# Reading an antibody interface on an SCP2 sterol-binding domain protein, one mutation at a time

The target is an SCP2 sterol-binding domain-containing protein from Myxococcia, and the binder is an antibody Fv made of a VH and a VL chain.

Target sequence: MMSDLTPQEIFEERIAEGLRKNPDEAKRINAVFQFKISGPDGGDWVVDLTVPEVREEVATDAQCTVTMRDKDFVDMVEGTLAPTQAFMTGKLGVDGDIGLAMKLQAIFNLQG

Starting Fv, VH then VL: VH: EVKLVESGGGLVKPGGSLKLSCAASGFDISQFRMSWIRQTPEKRLEWVATIRALSGDTYYPDSVKGRFTISKDNARNTLYLQMSSLRSGDTALYYCTRPGKGGHGLAVWGQGTTVTVSS VL: DVLMTQTPLSLPVSLGDQASISCRSSQSLSSSSRLNRFEWYLQKPGQSPKLLIYKVSNRASGVPDRFSGSGSGTDFTLKISRVEAEDLGVYYCFQKIGAQLTFGSGTKLEIK

The predicted pose of the binder on its target:
Amino acid sequence: MMSDLTPQEIFEERIAEGLRKNPDEAKRINAVFQFKISGPDGGDWVVDLTVPEVREEVATDAQCTVTMRDKDFVDMVEGTLAPTQAFMTGKLGVDGDIGLAMKLQAIFNLQG
Amino acid sequence: EVKLVESGGGLVKPGGSLKLSCAASGFDISQFRMSWIRQTPEKRLEWVATIRALSGDTYYPDSVKGRFTISKDNARNTLYLQMSSLRSGDTALYYCTRPGKGGHGLAVWGQGTTVTVSS
Amino acid sequence: DVLMTQTPLSLPVSLGDQASISCRSSQSLSSSSRLNRFEWYLQKPGQSPKLLIYKVSNRASGVPDRFSGSGSGTDFTLKISRVEAEDLGVYYCFQKIGAQLTFGSGTKLEIK
């Protein structure tokens, strides 16, 4: 079994660290995102930019829901899958406020 | 109060089928990954099945794959385990479990329901 | 597959003693994601298992500070600084890697 980077590490370490280090930048986005990640390393994560914090749970009031397979999510965050390509090929699903979905790259880059 | 209550266990012959239920109260089952864990007569704890909250993806160890099906009814706040082609090695106390807030640990366990597979 | 081997299988103690229980994983748990899912459980006689320690070293709610967990890589330790009667039972280590949940073989803490 090979598992280098996982969605859990991305949410709970990288994104969480970015929120902790840059809370005002996170709060300027001012939204609640639900991530629905499928696959063996998947899960359900909330990125709540209003607090800010990351939680592994289901939010009933997320303004934007992002759906991806675990491997595609990792590739997108690592830069080997462009977000626009992921969207166009159906690897990235977005429900809710599409304008908020354009902020995904900013969320991933909060940790620097 | 957060609570899980398993039911549906009993005595069944090899090759038989049985459906377990796990009634949840004090929380919304749709918001959590849910798992079945069993405890053998030798006191070993064995993972049996998991269902993810949103995707509904299900996962099983090889020992039960193809014979057991985990499912849920969000409207009834109930988790299920459909077991078929039962073997003597499936004799165990079956627990349902839920993670803690933030996804840490198996924080909530029911009392378990006993399945005995005997000819 | 991950194998979790606990030592000792039985640990007889006198009340007030220190106790130490070891868990060895067949796969290294060096990533933060894997360490975040390393846990200890206690099953008291006649009861369901209960979460004792999560994320290697974090005590679950209501767990006294005489319990401590440590470790990394393949080797993990649970220590009880002063054993009380309520601590008796079977201790299990646990790891989740991907979708696989694995419990250790168990260590029975019992009175000498």
């Amino acid at each position: 079994m090979m598992s280098d980077l996982t969605p859990q590490e991305i949410f709970e370490e990288r994104i969480a660290e970015g929120l902790r280090k840059n809370p005002d930048e996170a709060k300027r986005i001012n939204a609640v995102f639900q991530f629905k990640i499928s696959g063996p390393d998947g899960g359900d994560w909330v990125v709540d930019l209003t607090v800010p914090e990351v939680r592994e749970e289901v939010a009933t009031d997320a303004q934007c829901t992002v759906t991806m397979r675990d491997k595609d999510f990792v590739d997108m965050v690592e830069g080997t899958l462009a977000p626009t390509q992921a969207f166009m090929t159906g690897k990235l699903g977005v429900d809710g406020d599409i304008g908020l979905a354009m902020k995904l790259q900013a969320i991933f880059n909060l940790q620097g | 109060e957060v609570k899980l209550v398993e039911s549906g266990g009993g005595l069944v012959k090899p090759g038989g089928s049985l459906k377990l239920s796990c009634a949840a109260s004090g929380f919304d089952i749709s918001q959590f990954r849910m798992s079945w864990i069993r405890q053998t007569p030798e006191k070993r704890l064995e993972w049996v099945a998991t269902i993810r909250a949103l995707s509904g993806d299900t996962y099983y160890p090889d020992s039960v794959k193809g014979r057991f099906t985990i499912s849920k009814d969000n409207a009834r706040n109930t988790l299920y385990l459909q077991m078929s082609s039962l073997r003597s090695g499936d004799t165990a106390l079956y627990y349902c479990t839920r993670p803690g807030k933030g996804g840490h640990g198996l924080a909530v366990w029911g009392q378990g329901t006993t399945v005995t597979v005997s000819s | 597959d991950v194998l979790m081997t606990q030592t000792p299988l039985s640990l007889p103690v006198s009340l007030g003693d220190q106790a130490s229980i070891s868990c060895r994983s067949s796969q290294s748990l060096s990533s933060s994601s894997r360490l975040n899912r390393f846990e200890w459980y206690l099953q008291k006689p006649g009861q369901s298992p209960k979460l004792l320690i999560y994320k290697v070293s974090n005590r679950a709610s209501g767990v006294p500070d005489r319990f401590s967990g440590s470790g990394s890589g393949t080797d993990f330790t649970l220590k009880i600084s002063r054993v009380e009667a309520e601590d008796l039972g079977v201790y299990y280590c646990f790891q989740k890697i991907g979708a696989q949940l694995t419990f250790g073989s168990g260590t029975k803490l019992e009175i000498k």

Every structure and every outcome below was computed; no binding was measured in the laboratory. Residues are numbered sequentially along each chain as shown.

## CDR-H2, CDR-H3 and CDR-L1

The first mutant carried R52K in CDR-H2 of VH. In the starting design, the incumbent at this point, the Arg52 side chain hydrogen-bonded to the backbone of the target's Gly39 and Pro40 and packed against its Gly42 and Gly43. Introducing R52K was predicted to lower binding to the target by a large margin, so the incumbent stayed. The model could not place Lys52 reliably. Both side chains are positively charged, so a change of charge cannot be the explanation, and the contacts do not supply another.

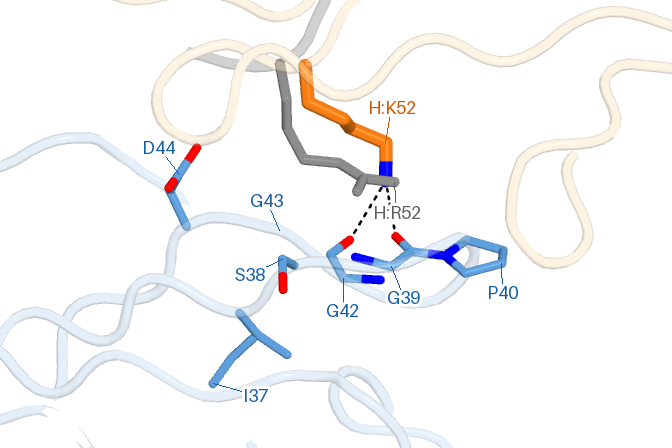
VH R52K beside the target's Gly39, Pro40, Gly42 and Gly43, with the old side chain in gray, the new one in orange and target residues in blue. The close-ups each come from a single predicted structure, whose polar contacts are dashed; the text counts only contacts that most of the models share.

The second mutant combined G102N in CDR-H3 of VH with S31W in CDR-L1 of VL. Gly102 only grazed the target's Glu56, while VL Ser31 hydrogen-bonded to the target's Glu9. For the G102N/S31W mutant, the interface was predicted to bind far worse, and the incumbent was kept. Neither new side chain settled into a trustworthy position. Tryptophan is much bulkier than serine and lacks its hydroxyl group, but with two mutations together the blame cannot be assigned.

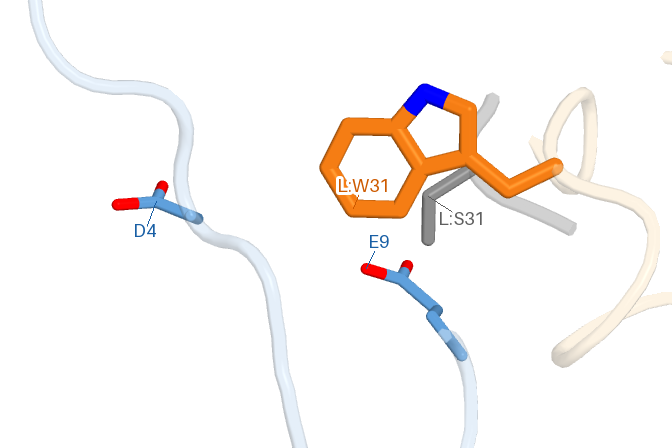
VL S31W beside the target's Asp4 and Glu9.

Next came L54K, again in CDR-H2 of VH. Leu54 packed against the target's Gln34, Lys36, Asp44 and Val58, and its backbone hydrogen-bonded to Asp44. The L54K mutant was predicted to bind much less strongly, leaving the incumbent in place. No dependable pose emerged for Lys54. A likely reason is that a charged side chain replaced a hydrophobic one, close to the target's own Lys36.

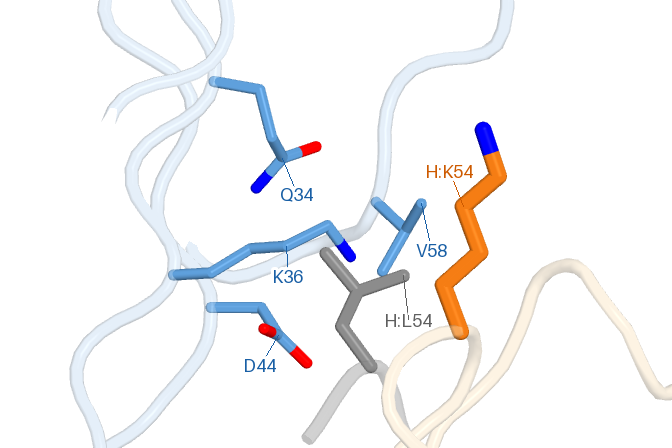
VH L54K beside the target's Gln34, Lys36, Asp44 and Val58.

The fourth mutant carried G102N in VH without any partner. The old residue was the same glycine, lightly touching the target's Glu56. Introducing G102N was predicted to lower binding to the target severely, and the incumbent stood. This mutation was therefore damaging enough by itself, although that does not clear S31W, which was never modelled alone. Asn102 had no reliable placement; its larger, polar side chain may have been hard to fit where glycine had none.

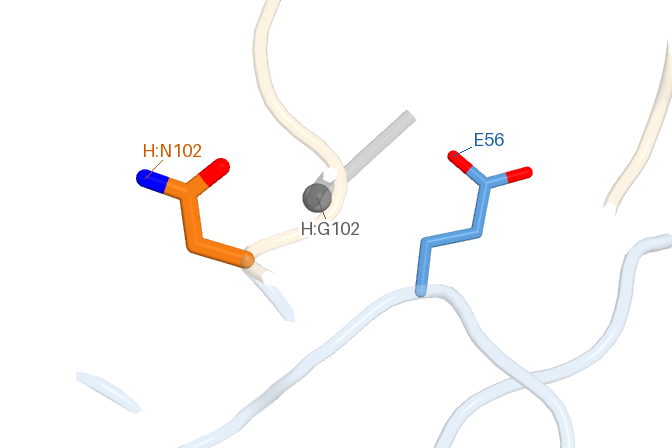
VH G102N beside the target's Glu56.

In the fifth mutant, VH Leu54 became isoleucine: L54I. The leucine was still packed against the target's Gln34, Lys36, Asp44 and Val58, with its backbone hydrogen bond to Asp44. For the L54I mutant, the interface was predicted to bind far worse, so the incumbent did not change. The position of Ile54 could not be modelled with confidence. The two side chains are equally hydrophobic in character and the same in size, which leaves shape as the probable issue: isoleucine branches closer to the backbone.

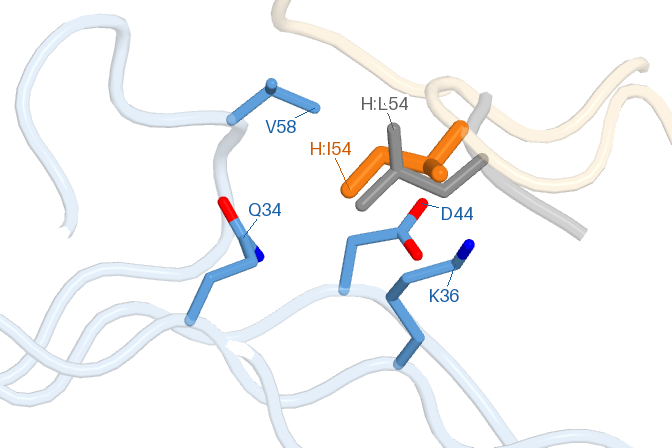
VH L54I beside the target's Gln34, Lys36, Asp44 and Val58.

The sixth mutant paired D57S in CDR-H2 of VH with S32T in CDR-L1 of VL. The Asp57 side chain hydrogen-bonded to the backbone of the target's Gly39. VL Ser32 hydrogen-bonded to the target's Glu13 and packed against it. The D57S/S32T mutant was predicted to bind less strongly, and the incumbent was retained. The model was unsure of both new residues. Serine is shorter than aspartate and uncharged, which may have weakened the hold on Gly39, but the pair does not show which mutation mattered.

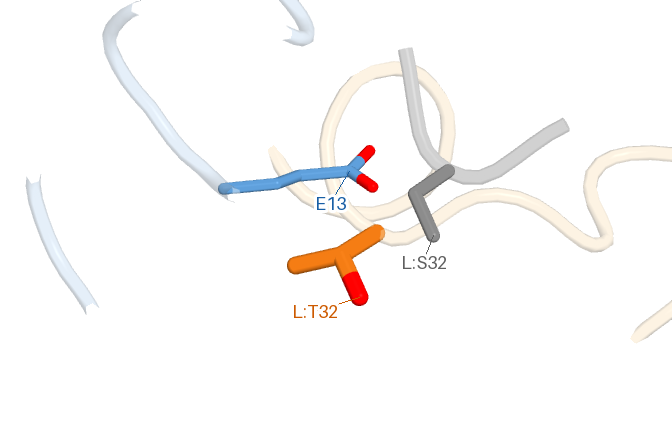
VL S32T beside the target's Glu13.

G102S followed in CDR-H3 of VH, where Gly102 made its slight contact with the target's Glu56. Introducing G102S was predicted to lower binding to the target heavily, so the incumbent remained. Ser102 could not be positioned with any certainty. Serine is among the smallest side chains, and the contacts do not explain so large a drop.

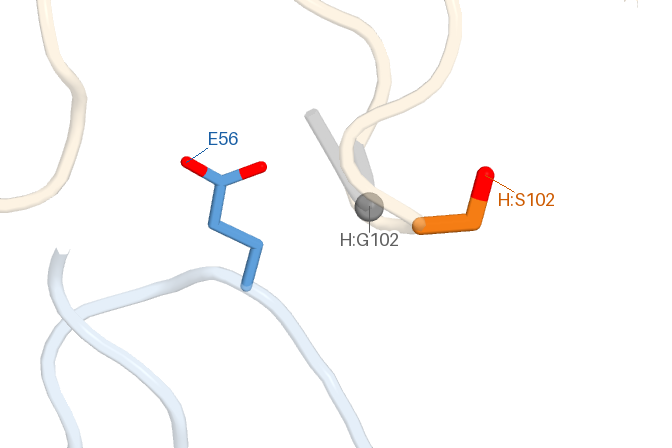
VH G102S beside the target's Glu56.

## CDR-H1, then CDR-H3 and CDR-H2

The eighth mutant moved to CDR-H1 of VH with Q31L. Gln31 packed against the target's Val58. For the Q31L mutant, the interface was predicted to bind better, and this design became the incumbent. Leu31 kept the contact with Val58 and added one with the target's Thr60. A hydrophobic side chain probably suits Val58 better than a polar one does.

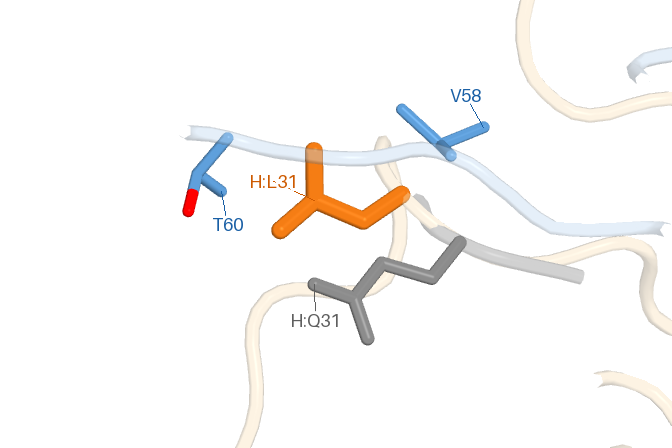
VH Q31L beside the target's Val58 and Thr60.

With Leu31 in place, the next mutation was G102D in VH. In the new incumbent, the backbone of Gly102 hydrogen-bonded to the target's Glu57. The G102D mutant was predicted to bind less strongly, and the incumbent held. Asp102 merely skimmed the target's Glu56, and the hydrogen bond to Glu57 was gone, as was one from the backbone of VH Ala53 to the target's Asp44. Repulsion is a plausible cause, since the mutation put a negative charge beside two glutamates.

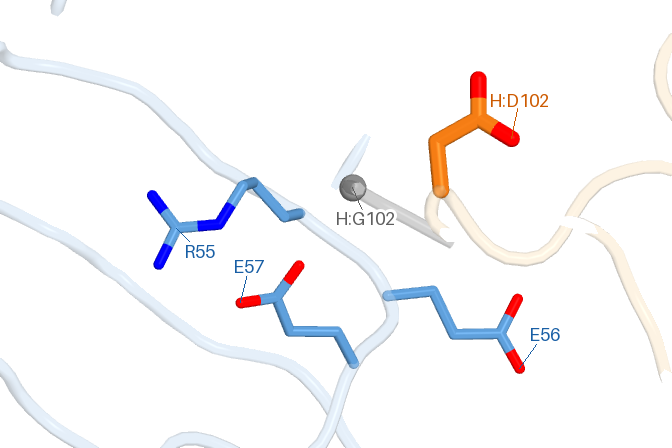
VH G102D beside the target's Arg55, Glu56 and Glu57.

D57L came next in CDR-H2 of VH. Asp57 still held the backbone of the target's Gly39 through a side-chain hydrogen bond. Introducing D57L was predicted to lower binding to the target sharply, so the incumbent was unchanged. Leu57 had no well-defined pose. Leucine's side chain cannot form hydrogen bonds, so the loss of that link to Gly39 is the likely reason.

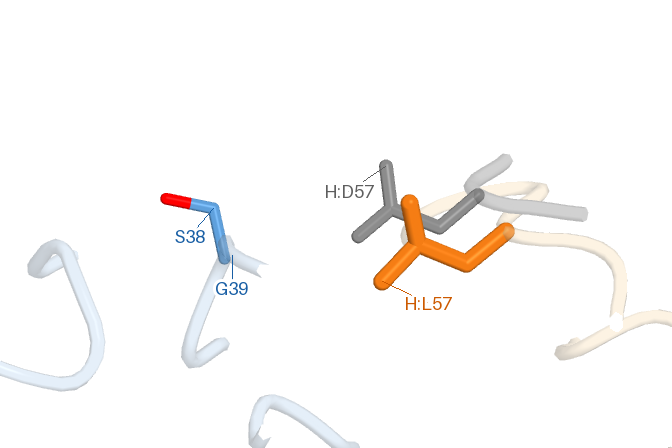
VH D57L beside the target's Ser38 and Gly39.

The eleventh mutant changed two CDR-H2 residues of VH at once, R52Q/Y59E. The Arg52 side chain hydrogen-bonded to the backbone of the target's Gly39, Pro40 and Gly42 and packed against Gly42 and Gly43. The Tyr59 side chain hydrogen-bonded to the backbone of Gly39 and packed against Pro40. For the R52Q/Y59E mutant, the interface was predicted to bind better, and it took over as the incumbent. Yet the visible contacts shrank: Gln52 just brushed the target's Gly42, Gly43 and Asp44, and Glu59 did the same to Pro40. The contacts do not account for the gain, nor can it be divided between the two mutations.

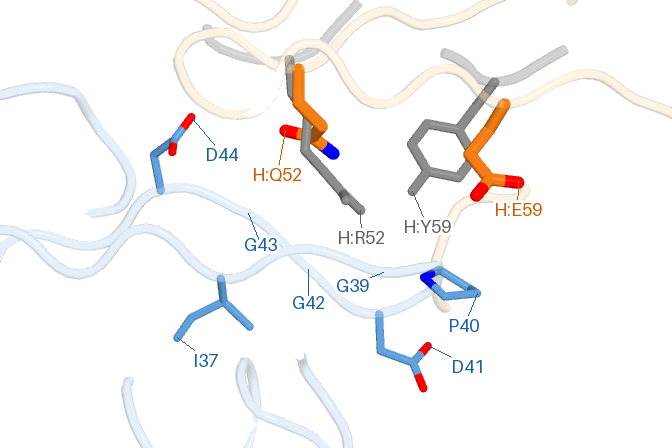
VH R52Q/Y59E beside the target's Gly39, Pro40, Gly42, Gly43 and Asp44.

## CDR-L3, with returns to CDR-H2, CDR-L1 and CDR-H3

K96R was the first mutation in CDR-L3 of VL. Lys96 had no lasting contact with the target. The K96R mutant was predicted to bind more strongly, and it became the incumbent. Arg96 formed a salt bridge with the target's Glu56, the probable source of the gain. Smaller shifts came with it: VH Ser55 now packed against the target's Ser38, and VL Ser33 gained a hydrogen bond to Gln8 while losing its packing against Glu9.

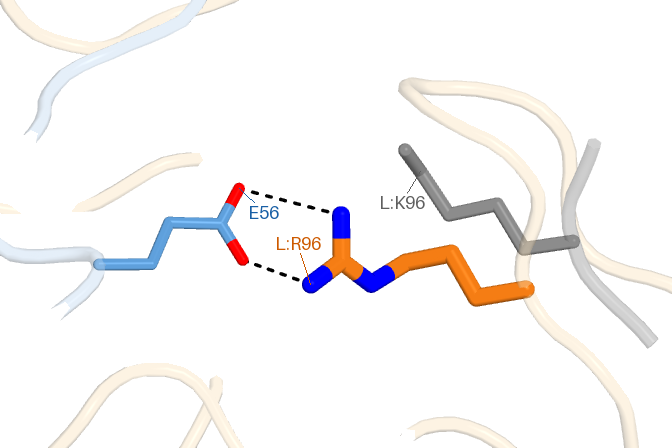
VL K96R beside the target's Glu56.

The thirteenth mutant carried A53K in CDR-H2 of VH. Ala53 sat lightly against the target's Asp44 and Val58. Introducing A53K was predicted to lower binding to the target by a wide margin, and the incumbent stayed. Lys53 could not be placed dependably. A positive charge near Asp44 might have been expected to help, so the more likely problem is the length of lysine where only a small side chain had been.

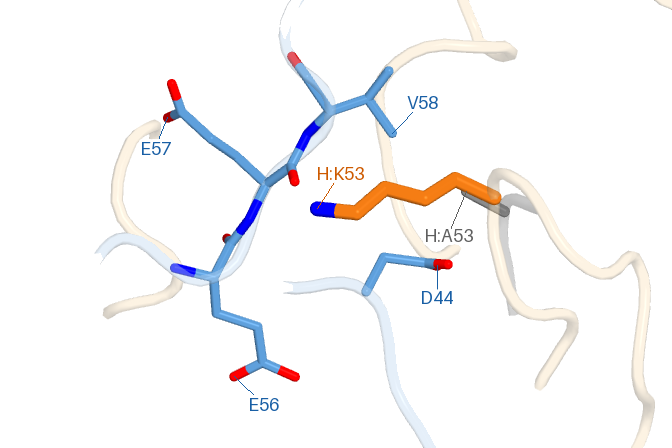
VH A53K beside the target's Asp44, Glu56, Glu57 and Val58.

S32R came next in CDR-L1 of VL, where Ser32 had a slight contact with the target's Glu13. For the S32R mutant, the interface was predicted to bind about as well as before, so the incumbent was not replaced. Arg32 packed against Glu13 but also lay close to the target's Arg20. Attraction to one and repulsion from the other may roughly have cancelled.

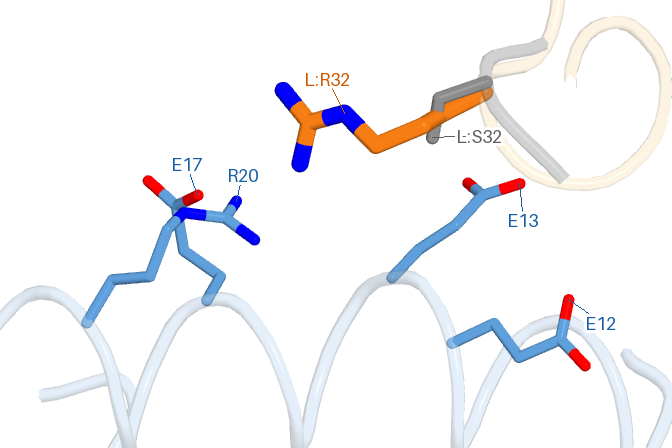
VL S32R beside the target's Glu12, Glu13, Glu17 and Arg20.

The fifteenth mutant joined G102L in VH with S33F in CDR-L1 of VL. The backbone of Gly102 hydrogen-bonded to the target's Glu57. VL Ser33 hydrogen-bonded to the target's Gln8 and Glu13 through both backbone and side chain, and packed against Gln8, Glu12 and Glu13. The G102L/S33F mutant was predicted to bind less strongly, and the incumbent was kept. Leu102 packed against the target's Arg55, and Phe33 against Gln8, Glu9, Glu12 and Glu13, but the hydrogen bonds of both old residues disappeared. VL Ser31 also lost its hydrogen bond to Glu13, and VL Arg37 its packing against Gln8. More packing probably did not make up for the lost polar contacts, though the two mutations cannot be separated.

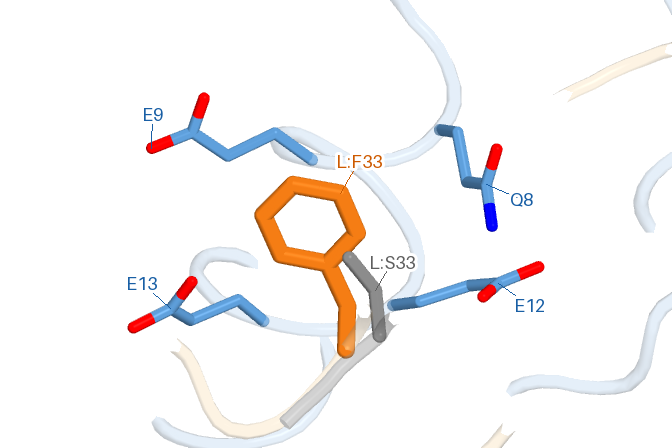
VL S33F beside the target's Gln8, Glu9, Glu12 and Glu13.

I97L followed in CDR-L3 of VL, at a residue with no lasting contact with the target. Introducing I97L was predicted to leave binding to the target essentially intact, and the incumbent stood. Leu97 did not reach the target either. Elsewhere, VL Arg37 gained a hydrogen bond to the target's Gln8, while VH Gly103 lost a backbone-to-backbone one with Glu56. Swapping one hydrophobic residue for another away from the target would be expected to matter little.

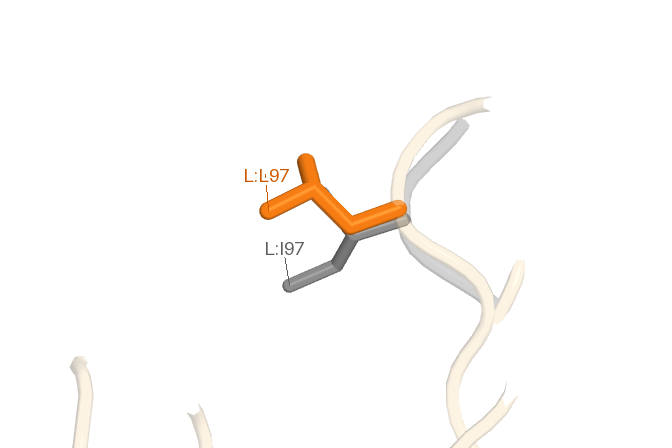
VL I97L, with no target residue close enough to be drawn.

The seventeenth mutant carried G102A in CDR-H3 of VH. Gly102 again offered its backbone hydrogen bond to the target's Glu57. For the G102A mutant, the interface was predicted to bind about as well as before, and the incumbent was retained. Ala102 touched the target's Glu56 and Glu57 only lightly, and the hydrogen bond no longer appeared. Alanine's small, uncharged methyl group was probably easy to accommodate.

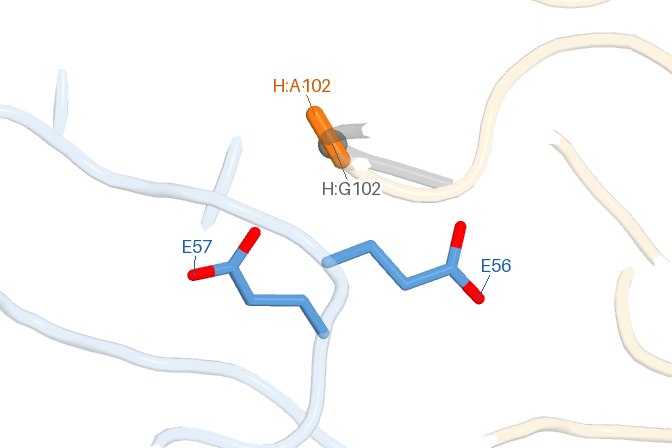
VH G102A beside the target's Glu56 and Glu57.

## The complete interface

The best design overall was the K96R mutant, which carries Q31L, R52Q and Y59E in VH and K96R in VL. It was predicted to bind far better than the starting Fv.

Final Fv, VH then VL: VH: EVKLVESGGGLVKPGGSLKLSCAASGFDISLFRMSWIRQTPEKRLEWVATIQALSGDTEYPDSVKGRFTISKDNARNTLYLQMSSLRSGDTALYYCTRPGKGGHGLAVWGQGTTVTVSS VL: DVLMTQTPLSLPVSLGDQASISCRSSQSLSSSSRLNRFEWYLQKPGQSPKLLIYKVSNRASGVPDRFSGSGSGTDFTLKISRVEAEDLGVYYCFQRIGAQLTFGSGTKLEIK

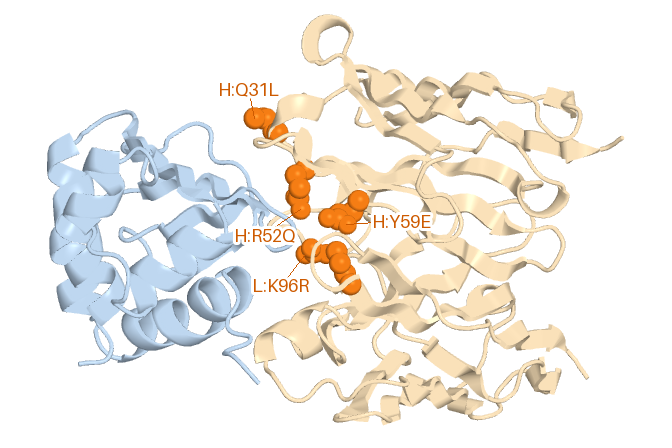
The whole final complex, with the target in pale blue, the binder in pale orange and the side chains that differ from the start as orange spheres.

## What this target wants from a binder

The predictions favor hydrophobic side chains on VH against the target's Val58. Leucine at position 31 did better than glutamine, and position 54 called for leucine in particular, since both lysine and isoleucine were costly there.

They also favor arginine facing the target's acidic residues. In the final model, VH Arg33 and VL Arg96 form salt bridges with Glu56, and VL Arg37 with Glu12 and Glu56. Only position 96 was tested by mutation. Positive charge is no cure-all: lysine at VH position 53 was predicted to be very harmful, and arginine at VL position 32 brought no clear change.

Near the target's Gly39, VH Asp57 is worth keeping for its side-chain hydrogen bond. Leucine there was predicted to be very damaging; serine was seen only alongside another mutation. At VH positions 52 and 59, glutamine and glutamate were favored as a pair, for reasons the contacts do not reveal, while lysine at 52 did badly in the original background.

VH position 102 is best left as glycine, or perhaps alanine. Asparagine, serine and aspartate all lowered predicted binding, and leucine appeared only in a weaker double mutant. The serine result came from an earlier background than the alanine one, so the two are not a strict comparison.

On VL, small polar residues at positions 31 and 33 suit the target's Gln8 and Glu13, where they form hydrogen bonds. Large aromatic replacements are best treated with caution, because both appeared only in double mutants that were predicted to bind worse.